Interviewer: The target is a PIN domain-containing protein from Nonlabens: MKDRIFVDSNIFIYLLDSKNLQKQRKAGSFLKSIEEADVQISTQVVKEFCNVMINKFKLSETTVRDSLSLFSRMSIADTPISLIQKAIQLKYKYQLQFYDSIIVAAALETHCNILYSEDMQHSQSIEGLQIINPFQN

The starting nanobody, numbered sequentially along its chain, is: EVQLVESGGGLVQPGGSLRLSCAASGRTSSLKIMGWFRQAPGQEREFVALIFLSTGSTDYSDSAKGRFTISRDNAKNTVYLQMNSLKPEDTGVYFCAASELPAFAFDYWGQGTQVTVSS

Structure prediction before any mutation:
Amino acid sequence: MKDRIFVDSNIFIYLLDSKNLQKQRKAGSFLKSIEEADVQISTQVVKEFCNVMINKFKLSETTVRDSLSLFSRMSIADTPISLIQKAIQLKYKYQLQFYDSIIVAAALETHCNILYSEDMQHSQSIEGLQIINPFQN
Amino acid sequence: EVQLVESGGGLVQPGGSLRLSCAASGRTSSLKIMGWFRQAPGQEREFVALIFLSTGSTDYSDSAKGRFTISRDNAKNTVYLQMNSLKPEDTGVYFCAASELPAFAFDYWGQGTQVTVSS
């Protein structure tokens, strides 16, 4: 059975971070290792990625648009109010940071088994979702 | 695995020109983007130029526009950075970078080549 995985935004932001080459390489290796997987991300990932390219690197429209091909094989989860309502429930039930609860809610609503995130507790399980830090091994 | 080797750095007077080369070897058929970054002592690496290998599309930092040109040899796994009208502010170590990802995200880096612009 093939895992459906959700990948948190900060992993993609490490790809753009030329100050921390070690994490940049680890993020690149991680993303290559999952290229055949059923990958879910939030629209926030794409927004943050674009914001860094536009505002930090001041890249041209063509380059920013072309770089979106990174996400072309990934499923992108929207954030409707119903998802926010679920995130609120998870926040109070599990005492999560609110933005973490949105990510967890998105992973649960898209039926992911695994959420890859550095910022949450490694090996934590929430309602059948396994949270894994891809840089902990 | 991909290895990147830069060459062509050196000492040049203001207003001069240099051409940097970056030769890629190993598993190069998977590369999607190559580019150049530079780093002055005590500063972060800054973006200079990139090229998408499938389309030939290029982009440049504001400081490089109009003075620098990135290009590639279609038959070889080599990219070039032609640097004209060099200024002391261009001094630094120039790093070649490459990505197997189809995005502005670099996971391979060369050792760097020193460019010094001074009178």

Designer: Every structure and binding change here is computed by a model that scores predicted interfaces, not measured.

Interviewer: What do F52→Y and S57→R in the binder's CDR2 do?

Designer: Predicted binding is stronger, and this becomes the best design so far. S57 only grazes the target's D66, whereas arginine forms a salt bridge with it, hydrogen-bonds to T63 and rests against T62. Y52 sits more loosely on those target residues T63 and D66 than phenylalanine does. Arginine's reach and charge probably drive the gain, though the mutations come together.

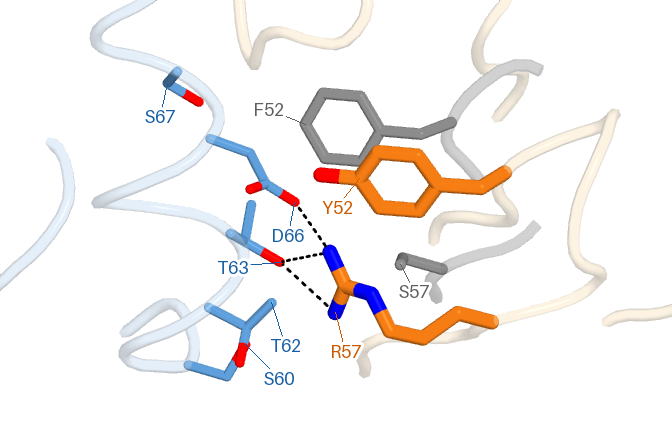
S57→R and F52→Y near the target's T62, T63 and D66, with old side chains gray, new ones orange and target residues blue. These views use one predicted model apiece and draw its polar contacts as dashes; the text goes by what most predictions agree on, which may be fewer bonds.

Interviewer: What about R57→S, with F104→I and A105→R in CDR3?

Designer: That variant is far inferior by the score and is dropped. It has no reliable docked structure. It removes the arginine that pairs with the target's D66, and the F104 ring that lies against the target's L16, M53, F57 and L59. It also puts a large, charged residue near the target's L15. Any of these could be responsible.

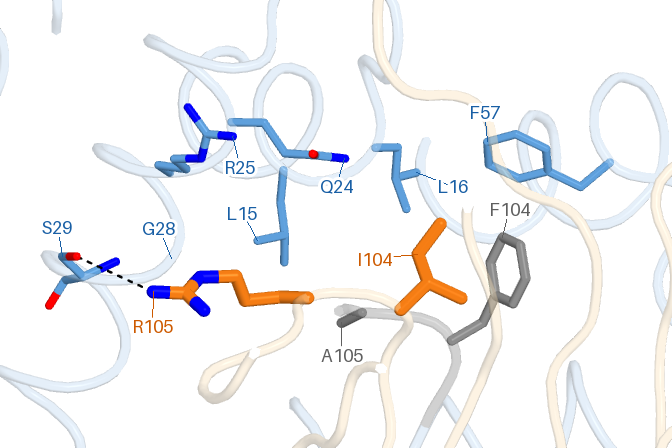
F104→I and A105→R with the target's L15, L16, Q24 and F57.

Interviewer: And D59→Q alone, in CDR2?

Designer: It is predicted to bind far worse, so aspartate stays. D59 hydrogen-bonds to the target's T63 and to S60, including its backbone. With glutamine, the model cannot place the binder with confidence. A short carboxylate probably fits these donors in a way a longer, neutral amide cannot.

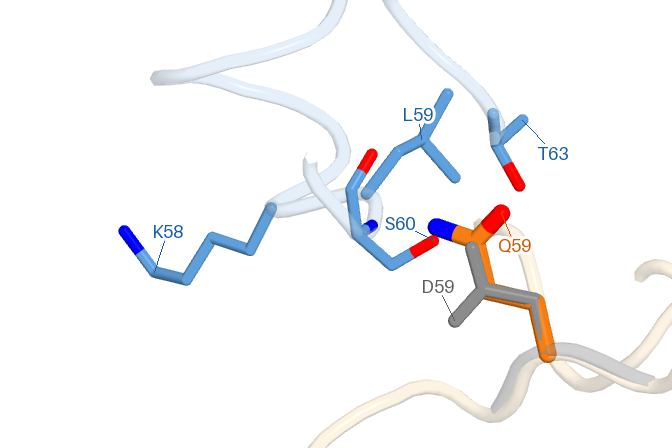
D59→Q, laid onto the earlier design's pose, beside the target's L59, S60 and T63.

Interviewer: How does A103→S in CDR3 fare?

Designer: The predicted effect is neutral, and alanine is kept. Both residues nestle against the target's S67. Serine adds hydrogen bonds to the target's S69 and the backbone of S67 and L70, but these may only repay the cost of taking its hydroxyl out of water.

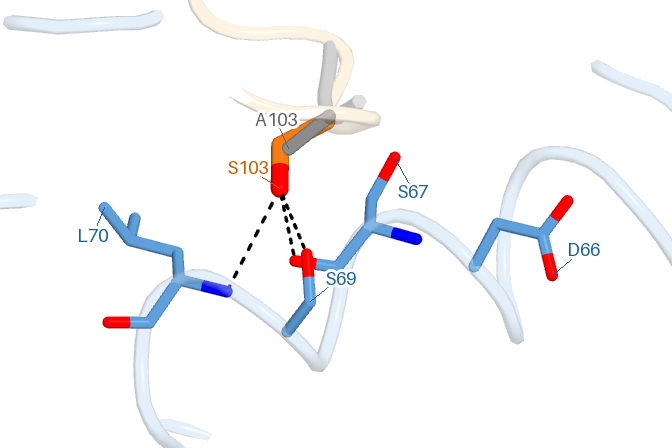
A103→S with the target's S67, S69 and L70.

Interviewer: What happens with D107→P, also in CDR3?

Designer: It outperforms the best design so far in silico and replaces it. D107 makes no lasting contact in that design, while proline settles against the target's L15 and G28. The binder's framework R45 also gains a hydrogen bond to the backbone of the target's S18. A nonpolar side chain seems to suit this helical surface better than a charge.

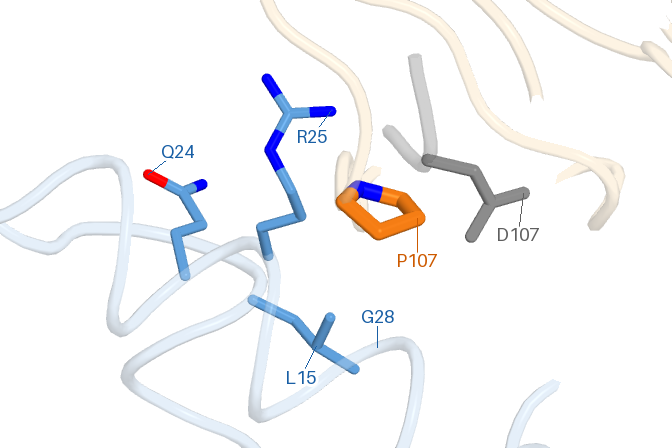
D107→P with the target's L15, Q24, R25 and G28.

Interviewer: Suppose Y52→F, E100→D and P107→L come together?

Designer: Predicted binding is about level, so none is adopted. F52 leans on the target's T63, D100 keeps glutamate's salt bridge to the target's K32, and L107 covers Q24 and G28 instead of L15 and G28. Elsewhere, the binder's Y108 gains a hydrogen bond to K32 while its R45 loses contacts. The swaps may each be tolerated, or may offset one another.

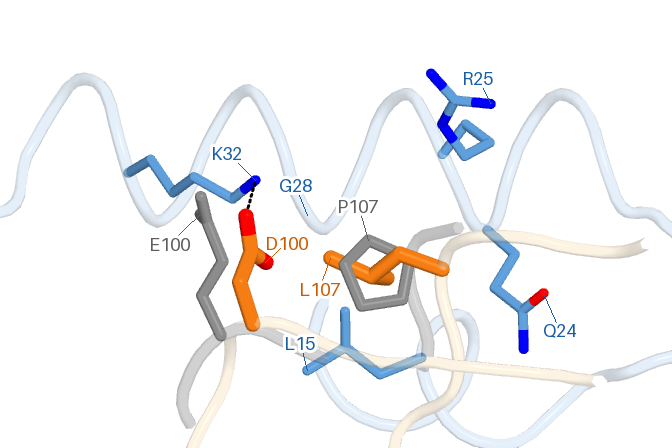
P107→L and E100→D with the target's L15, Q24, G28 and K32.

Interviewer: What about S30→D in CDR1, S54→K in CDR2 and F104→W?

Designer: The predicted effect is strongly negative, and all are discarded. Binder positions 30 and 54 make no stable contact before or after. Tryptophan touches the same hydrophobic target residues as phenylalanine and keeps the backbone hydrogen bond to the target's S67. The binder's R45 loses its bond to the target's S18, but the contacts hardly explain such a drop.

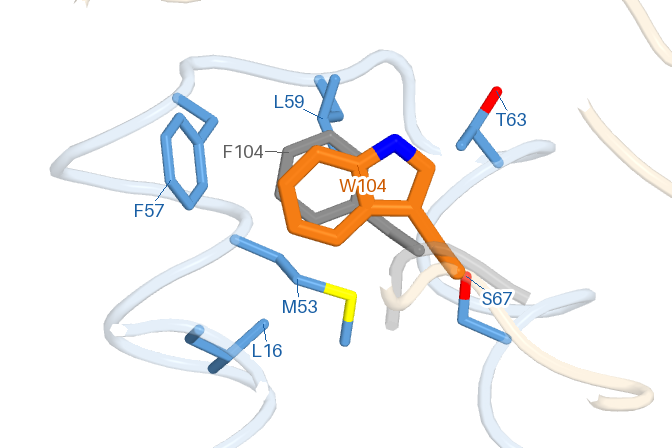
F104→W with the target's L16, M53, F57 and L59.

Interviewer: And F104→W by itself?

Designer: It underperforms badly in silico and is set aside, so tryptophan alone is enough for a large loss in this design. Its target partners are unchanged, while the binder's R45 loses hydrogen bonds to the target's S18 and Q24. The larger ring may shift how this version of the binder sits, but that is an inference.

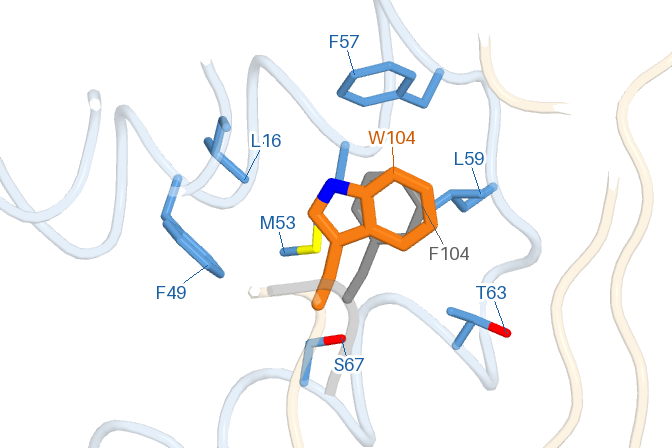
F104→W with the target's L16, F49, M53, F57 and L59.

Interviewer: What comes of E100→Y, P102→N and A105→G in CDR3?

Designer: This variant is superior by the score and becomes the best design so far. Y100 trades the salt bridge with the target's K32 for packing against it and a backbone hydrogen bond. N102 makes a backbone hydrogen bond to the target's S69, which proline only brushes. G105 loosens contact with the target's L15, while the binder's L101 now reaches L15, L31 and K32. The loop appears to settle in more closely, though no single mutation can take the credit.

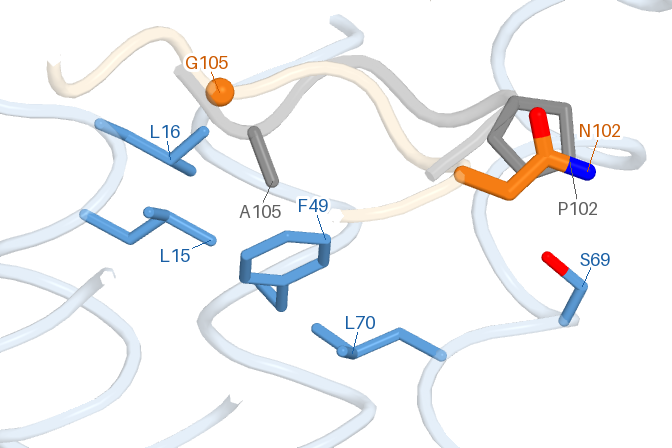
P102→N and A105→G with the target's L15, L16, S69 and L70.

Interviewer: How about L50→P in CDR2?

Designer: Predicted binding is weaker, so leucine remains. L50 only skims the target's T63, and proline makes no regular contact. The losses lie elsewhere: the binder's E44 gives up a salt bridge to the target's K56, Y100 its backbone bond to K32, and F104 its contact with L16. Proline may distort the strand that supports the binding surface.

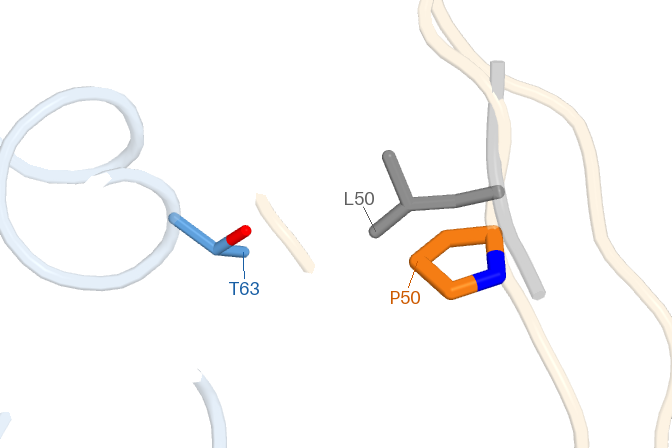
L50→P near the target's T63.

Interviewer: What do L101→N, F104→Y and P107→S do together?

Designer: They are predicted to bind much worse and are not kept. No dependable complex emerges. In the best design so far, L101 lies against the target's L15, L31, K32 and L70, F104 covers the patch around M53, and P107 meets L15, R25 and G28. Each mutation adds polarity to a packing contact, a plausible cause, though their shares cannot be separated.

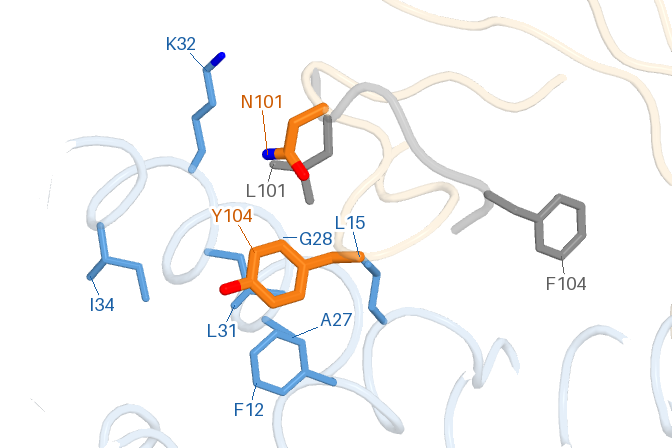
F104→Y and L101→N, laid onto the earlier design's pose, with the target's L15, L31 and K32.

Interviewer: What does F104→W do now that CDR3 carries Y100, N102 and G105?

Designer: The score is essentially unchanged, and phenylalanine stays. Tryptophan keeps the target's L16, F57 and L59 and the backbone bond to S67, but exchanges M53 for T63. The altered loop may let the larger ring find another position. A mutation's predicted cost can depend on its neighbors.

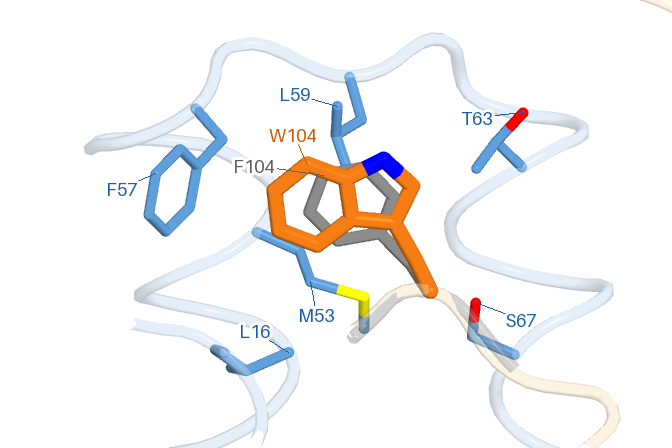
F104→W with the target's L16, M53, F57, L59 and T63.

Interviewer: And S30→D together with F104→W?

Designer: It ties in silico with the best design so far, which stands. Tryptophan again touches the target's T63 in place of M53. Neither serine nor aspartate at binder position 30 holds a contact, which probably explains why the added charge matters little.

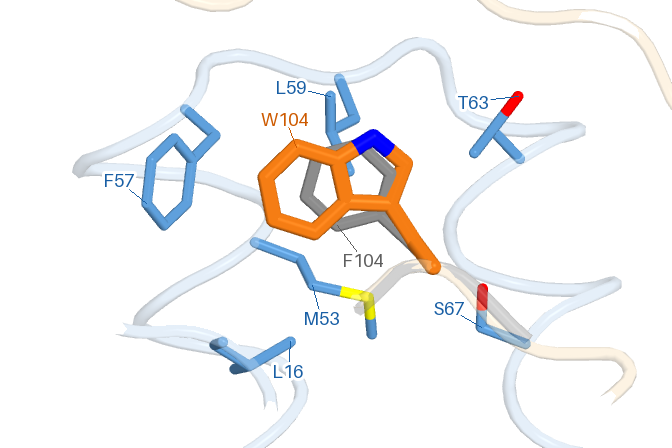
F104→W with the target's M53, F57, L59, T63 and S67.

Interviewer: What about L50→Q with F104→H?

Designer: Predicted binding is much weaker, and both are rejected. The docking is too uncertain to read new contacts. Histidine offers a smaller, more polar ring to the target's L16, M53, F57 and L59, which probably suits them poorly. Replacing L50, at the fringe near the target's T63, may contribute too.

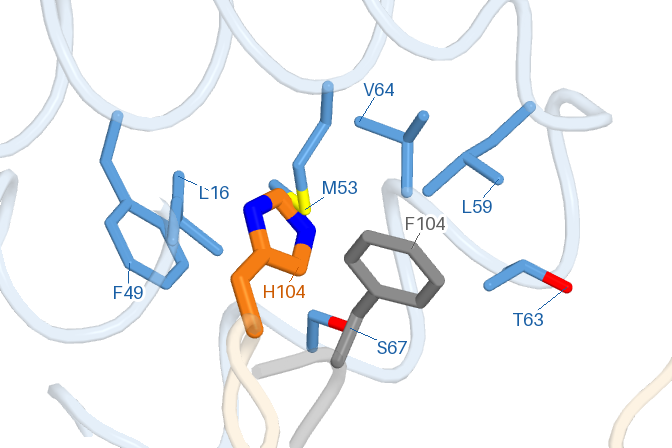
F104→H, laid onto the earlier design's pose, with the target's L16, F49, M53 and L59.

Interviewer: How do A103→N and F104→I fare?

Designer: The pair is far inferior by the score, so neither is carried forward. N103 meets the target's F49 and L70 instead of S67, putting an amide against hydrophobic side chains. I104 retains the target's M53, F57 and L59 but loses L16 and the backbone bond to S67. The binder's Y100 and N102 also lose their backbone bonds, suggesting that either mutation, or both, unseats the loop.

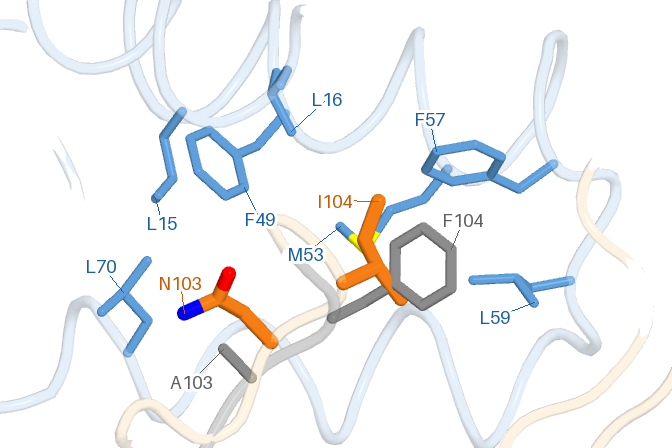
F104→I and A103→N with the target's L16, F49, M53, F57 and L70.

Interviewer: Which design is best overall?

Designer: The one carrying F52→Y, S57→R, E100→Y, P102→N, A105→G and D107→P. It is predicted to bind far better than the start, and its modelled interface is confident. Its sequence is: EVQLVESGGGLVQPGGSLRLSCAASGRTSSLKIMGWFRQAPGQEREFVALIYLSTGRTDYSDSAKGRFTISRDNAKNTVYLQMNSLKPEDTGVYFCAASYLNAFGFPYWGQGTQVTVSS

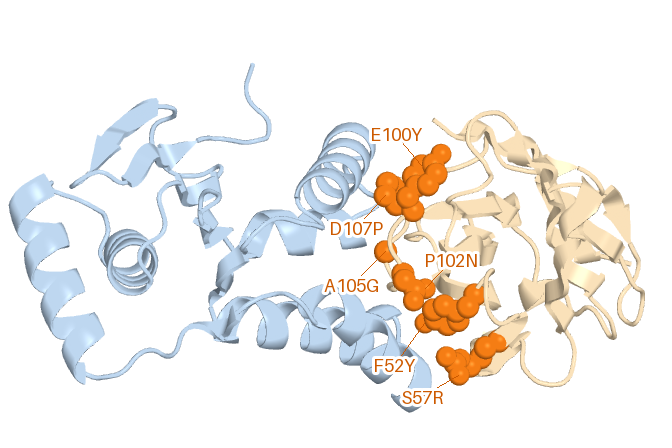
The final complex, with the target pale blue, the binder pale orange and side chains that differ from the start as orange spheres.

Interviewer: What does this target want from a binder?

Designer: The predictions favor a CDR3 that covers its hydrophobic surface: phenylalanine at 104 against the target's L16, M53, F57 and L59, leucine at 101 against L15, L31 and L70, and a nonpolar residue such as proline at 107 beside G28. Tryptophan at 104 is at best neutral. They also favor a small residue at 103, and the Y100, N102 and G105 combination, with backbone bonds to the target's K32 and S69.

Around that core, they favor arginine at binder position 57 for the target's D66, and aspartate at 59 for S60 and T63. The framework contributes E44, paired with the target's K19 and K56, and W109, bonded to Q24. The predictions disfavor glutamine at 59, proline at 50, and combinations that put polar residues at the packing positions or take the aromatic ring from 104.